Design review of a minibinder against a PABS domain-containing protein

The target was a PABS domain-containing protein from Didymodactylos carnosus, possibly a single domain of it: MMGSSSYKGIIFMMSNLVLLIFARERGKMLLEFKSNFSFIRVHQSGSIRDLLLDTDDINYVQSAINLKDPLDPVFEYTTLLLVGLLWNPDPVQVLLIGLGGGVIPRTMRIYYPQTEMDIIEIDPGILRVAQDYFLFKTDSKMNVYIEDARIFVKDYQRKRYYDLIINDAFNQDEGESYAWFK

The starting binder had 72 residues: MKYYDVEGLKLNAYVFFMEDGKLKKIEIQFEYDRKDDEIKKTVRDEDGNDIEVDEDDQEKINKAVDLLKRML

Structure prediction before any mutation:
């Protein structure tokens, strides 16, 4: 066997996803509070529950879940995951920057029960909301770290290899995607 | 069931690989604006130059465009 090897890693950065939801019936705001990082709102109309950050306009949804069918993506938010899987169809260790409503890690766990995941979220209010309103649950192969992702990735004591990195954090880009390691 | 129309999308993918002992990367950017109704893609090296990729990576880029179109 040849002694050289190729290394491929993939980092996804999502800078802007603007959703316009046609003809939605306005529902009820279930929760509104200001964390140290954002104004967090949870809205529900029918079986669709939405996470809103720094807005009360239900056309600008950060995350959504269909409570009658949580595998229904509501919007193709899992496309970030699917694109990454084109370059790495069997990820072993995943870094997810930004939790949101927990759609990506919940979907990932269903299809990849053995994959290790580290999830970095700066706002503990987001974690609470994901758990309380969006069916997010951790397991023994999934760790959530409440801290600034830039500090996390530069910490040599925590340095580890990730073969898939998904960046889903808004304030990371102010309109741009950003890769946090070299 | 479609719950939304996408107003805009910008997705950057960075693919890292080793070539002759050197760590290299390519940056693949996908951009959609509803007004243009097209998915633009740009492939750049680490110096920011537009480049062509091999057949395998081009096939994956084409599949990524198809996946993104399902959102739109």
């Amino acid at each position: 066997m040849m002694g050289s090897s190729s290394y491929k890693g993939i980092i996804f950065m999502m800078s802007n996803l603007v959703l316009l939801i046609f003809a939605r019936e306005r529902g009820k705001m279930l929760l509104e509070f200001k964390s140290n990082f954002s104004f967090i709102r949870v809205h529900q109309s029918g079986s669709i529950r939405d996470l809103l950050l720094d807005t009360d306009d239900i056309n600008y949804v950060q995350s959504a879940i269909n409570l009658k069918d949580p595998l229904d993506p509501v919007f193709e938010y899992t496309t970030l995951l699917l694109v990454g899987l084109l370059w790495n169809p069997d990820p072993v260790q995943v870094l997810l920057i930004g939790l949101g409503g927990g759609v990506i890690p919940r979907t990932m766990r269903i299809y990849y029960p053995q994959t290790e995941m580290d999830i970095i979220e700066i706002d503990p209010g987001i974690l609470r909301v994901a758990q309380d309103y969006f069916l997010f649950k951790t397991d023994s192969k999934m760790n959530v770290y409440i801290e600034d992702a830039r500090i996390f990735v530069k910490d040599y004591q925590r340095k580890r290899y990730y073969d898939l990195i998904i960046n889903d954090a808004f304030n990371q880009d102010e309109g741009e995607s950003y890769a946090w390691f070299k | 069931m479609k719950y939304y129309d996408v107003e805009g999308l910008k997705l950057n993918a960075y693919v890292f690989f080793m070539e002759d002992g050197k760590l290299k990367k390519i940056e693949i950017q996908f951009e959609y604006d509803r007004k243009d109704d097209e998915i633009k893609k740009t492939v750049r090296d680490e110096d920011g130059n537009d480049i062509e990729v091999d057949e395998d990576d081009q096939e994956k880029i084409n599949k990524a465009v198809d996946l993104l179109k399902r959102m739109l």

All structures and outcomes here were computed, with a prediction rather than an assay behind each verdict.

The first mutant was M18Q+L23K+L67A. Binder M18 had grazed target S5 and S6, L23 had grazed target Y7, and helix residue L67 had rested against target L82, V83 and L86. The predicted consequence for complex formation was no real difference, so the starting design stayed. A67 lost its hold, K23 brushed target K182, and the pose shifted, rearranging the backbone hydrogen bonds of the binder's first strand. The new pairing may have offset the lost leucine contacts.

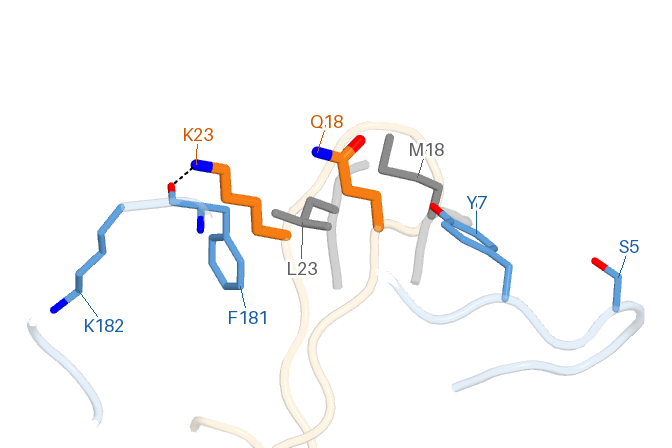
M18Q+L23K near target S5, Y7, F181 and K182, with old side chains gray, new ones orange and target residues blue. Throughout, dashed lines are the polar contacts of just the one model drawn; the text counts only contacts that most of the models share.

In Y3W+K63G+L68A, binder loop residue Y3 had touched target I48 and V74 and hydrogen-bonded to target D72. On the binder's helix, K63 had met target L86, and L68 had grazed target T79. When introduced, these replacements greatly impaired predicted binding and were dropped. No reliable pose emerged. Losing the tyrosine hydroxyl or loosening the helix with glycine could have contributed.

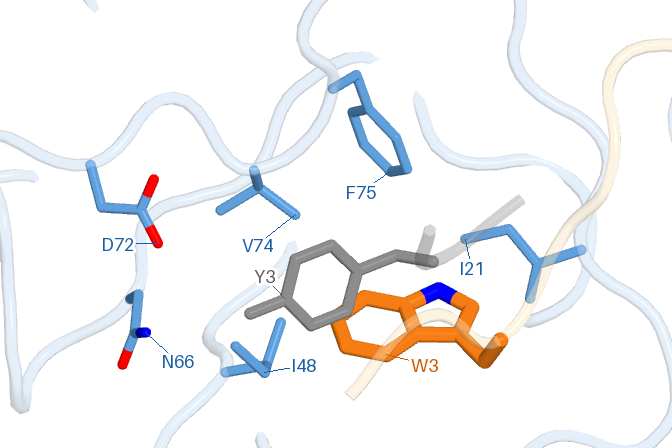
Y3W beside target I48, D72 and V74.

N12P+A13V+E27H changed two binder strands. N12 had made a backbone hydrogen bond to target M13 and touched target S177, A13 had met target F12, and E27 had no lasting contact. Benchmarked against the starting design, this mutant ranked far higher for predicted binding and became the best design so far. P12 now lay against target M14 and V13 against target W87, while H27 stayed free. Binder K2, Y4 and V6 gained contacts, although K10 and L11 lost some. Proline may have stiffened the strand while valine added hydrophobic surface, but no replacement was tested alone.

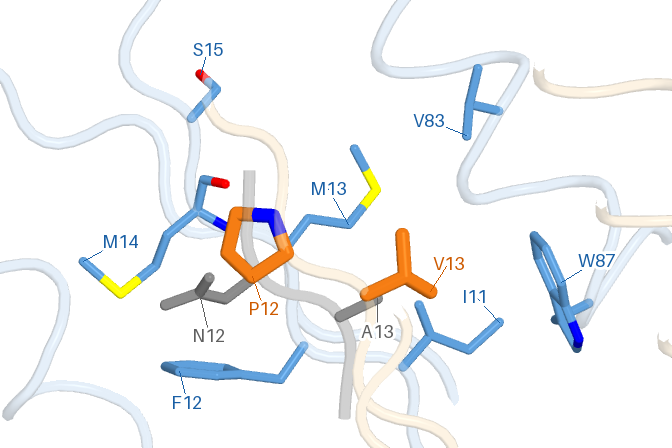
N12P+A13V with target F12, M13, M14 and W87.

In D5S+L9Q+L67R, binder D5 had paired with the backbone of target L20 and touched target F22. L9 had contacted target L17 and L80, and L67 target L82 and V83. The computed consequence was a large loss of binding, with no dependable pose, and the mutant was discarded. Polar side chains probably suited these hydrophobic surfaces poorly.

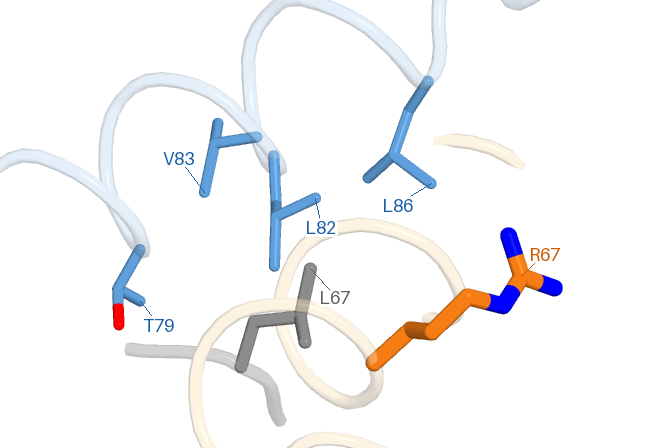
L67R laid onto the earlier pose, near target L82, V83 and L86.

Next came Y4H+F30I+A64R. Binder Y4 had nestled against target L19, I21, F75 and E76, F30 had skimmed target V83 and W87, and A64 had faced target V83. Introducing the set severely weakened predicted binding, and it was not kept. The binder's placement became uncertain, perhaps because arginine crowded the target helix or histidine covered less hydrophobic surface.

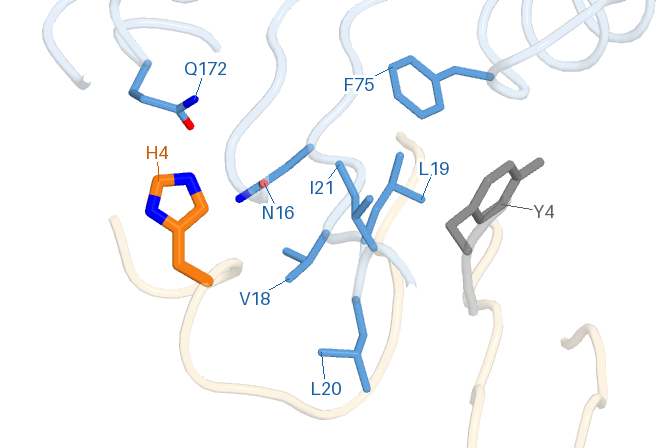
Y4H laid onto the earlier pose, near target L19, I21 and F75.

In F16V+M18W+K60L, binder F16 had bonded to the backbone of target G9 and touched target I10. M18 had met target Y7, and K60 target L86 and W87. Against the best design so far, the mutant ranked about equally for modelled binding and was not adopted. V16 kept the backbone bond and reached target F181, W18 made only glancing contacts, and L60 kept the lysine's partners. This suggested that position 60 could work without a positive charge.

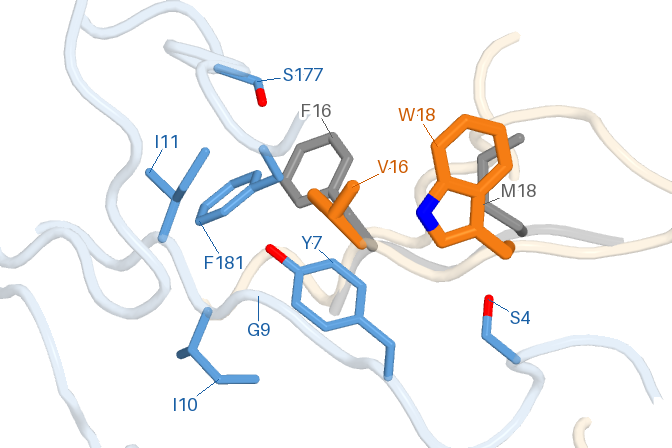
F16V+M18W with target Y7, G9, I10 and F181.

V13Y+K60Y+A64F placed aromatic rings where binder V13 had touched target W87, K60 target L86 and W87, and A64 target V83. The result for predicted complex formation was a large loss, and the set was rejected. No trustworthy pose remained, plausibly because the rings overfilled the space against the target helix.

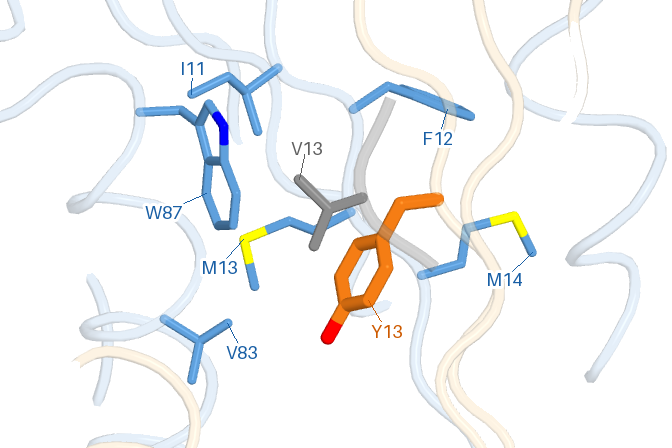
V13Y laid onto the earlier pose, near target F12, V83 and W87.

In Y3L+P12V+K60W, binder Y3 had hydrogen-bonded to target F22 and D72 and touched target I48 and V74. P12 had met target M14, and K60 target L86 and W87. Together the replacements sharply impaired predicted binding and were dropped. With no reliable pose, the lost tyrosine, the lost proline and the bulky tryptophan all remained possible causes.

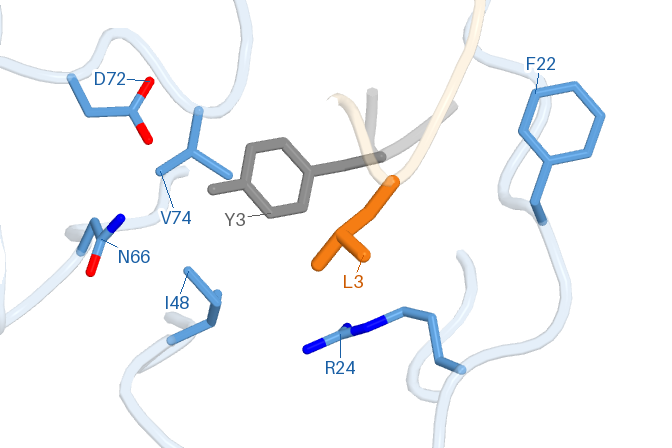
Y3L with target F22, I48, D72 and V74.

In M18E+K25M+D57N, binder M18 had rested on target Y7, while K25 and D57 had hydrogen-bonded to target Y178 and W87, respectively. This mutant ranked higher for predicted binding than the best design so far and replaced it. E18 formed a backbone hydrogen bond with target S6 and a salt bridge with target K8. M25 lay against target Y178, and N57 kept the bond to target W87. Longer strand pairing and complementary charge were a likely explanation, although the replacements were not separated.

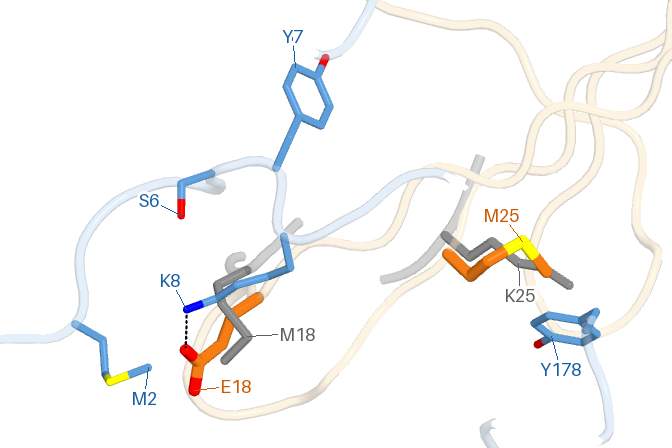
M18E+K25M with target S6, Y7, K8 and Y178.

In G8S+D50E+R70S, binder G8 had paired with the backbone of target V18, while D50 and R70 had no persistent partners. The computed effect on complex formation was essentially nil, so the design stayed unchanged. S8 kept the bond and the other two stayed free, which probably explained the tolerance.

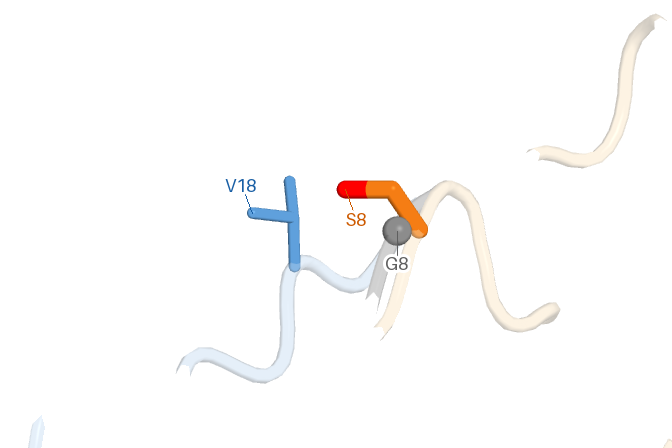
G8S beside target V18.

V6M+L9F+L67F enlarged three hydrophobic binder residues. V6 had touched target L17, L9 target L17 and L80, and L67 target L82 and V83. Once introduced, they impaired predicted binding and were not kept. M6 reached target Y77 and L80, F9 kept the leucine's partners, and F67 held only target V83. Despite gains elsewhere, binder A64 and L68 lost target V83, and M71 lost target T79. The added bulk may have displaced the binder's helix.

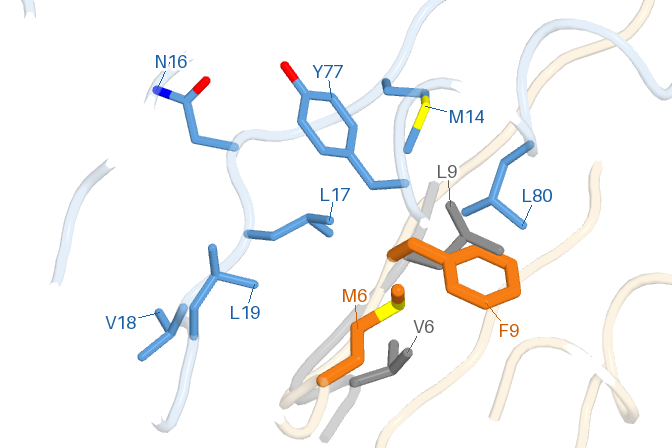
V6M+L9F with target L17, Y77 and L80.

In E7M+M25I+F30H, binder E7 had paired with the backbone of target V18 and touched target V18 and L20. M25 had met target Y178, and F30 had grazed target V83 and W87. Compared with the best design so far, the mutant ranked far lower for predicted binding and was set aside. It gave no dependable pose, so contacts could not explain the loss.

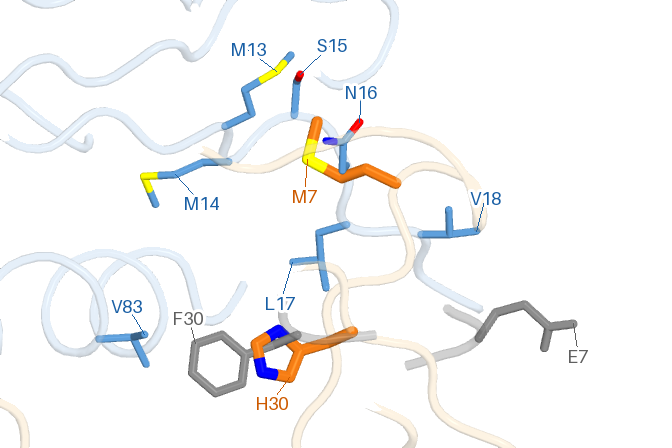
E7M+F30H laid onto the earlier pose, near target L17, V18 and V83.

In F17Q+A64W+M71N, binder F17 had contacted target S5, A64 target V83, and M71 target E76, T79 and L80. The modelled consequence was a large loss of binding, and the mutant was discarded. Its placement was uncertain. Like the earlier arginine and phenylalanine, tryptophan may have been too large for position 64, though two hydrophobic side chains were also lost.

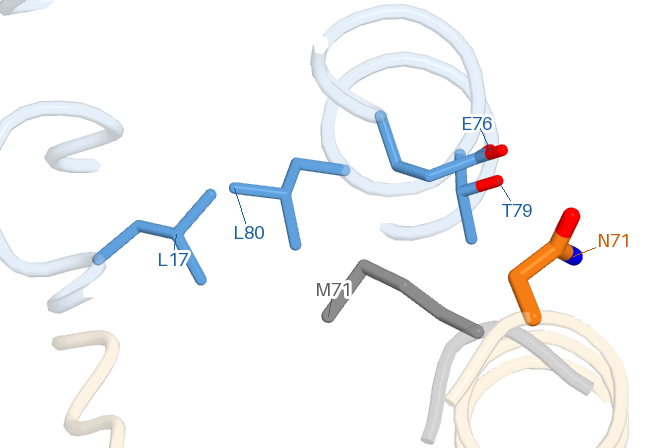
M71N laid onto the earlier pose, near target E76, T79 and L80.

E7A+I28E+I61L changed binder E7, which had lain along target V18 and L20, and two isoleucines that had touched target W87. In this binder, the replacements greatly reduced predicted binding and were rejected. No convincing pose formed. Placing a glutamate's charge in the hydrophobic cluster around that tryptophan was a plausible cause.

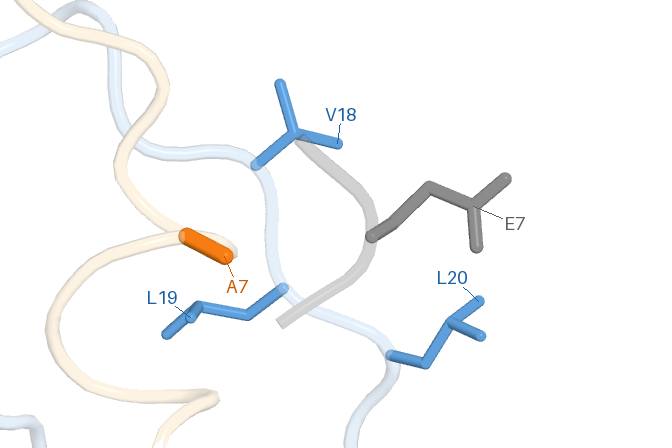
E7A laid onto the earlier pose, near target V18, L19 and L20.

In K2M+G21A+K60E, binder K2 had touched target F22, loop residue G21 had no lasting contact, and K60 had met target L86 and W87. Benchmarked against the best design so far, the mutant ranked far lower for predicted binding and was dropped. It could not be placed reliably. Glutamate may have suited the hydrophobic patch less than lysine or leucine, or alanine may have strained the loop.

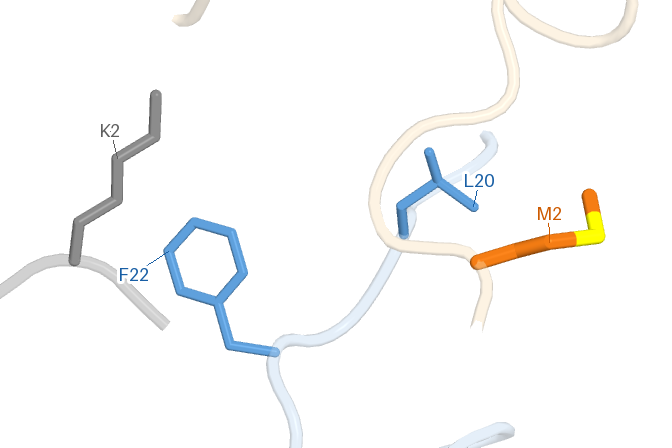
K2M laid onto the earlier pose, near target L20 and F22.

The overall best design carried N12P+A13V+E27H and M18E+K25M+D57N. It had a confidently modelled interface and ranked far above the start for predicted binding: MKYYDVEGLKLPVYVFFEEDGKLKMIHIQFEYDRKDDEIKKTVRDEDGNDIEVDEDNQEKINKAVDLLKRML

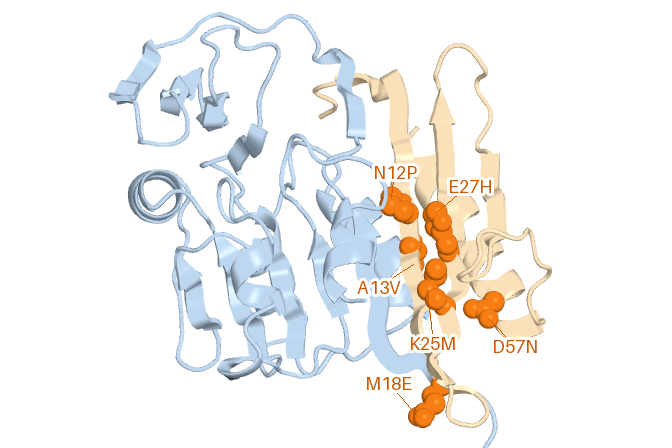
The final complex, with the target pale blue, the binder pale orange and side chains that differ from the start as orange spheres.

The predictions favored a binder strand paired along the target's backbone, from target F22 at binder Y3 to target S6 at binder E18. Along it, they favored tyrosines at binder positions 3 and 4, moderately sized hydrophobic residues at 6 and 9, and proline and valine at 12 and 13. Glutamate at 18, facing target K8, was favored together with methionine at 25, facing target Y178.

They also favored a snug fit against the target helix, with binder V13, V15, I28, K60 and I61 around target W87 and a hydrogen bond to it from position 57. A small A64 and hydrophobic L67, L68 and M71 completed that face, although alanine at 67 was tolerated in a shifted pose and leucine could stand in at 60. The changes to avoid appeared to be bulk at binder 64, aromatic rings or glutamate at 60, polar or charged residues at 9, 28 and 67, and replacement of Y3, Y4 or F30. Every mutant combined three replacements, so each of these preferences remained an inference.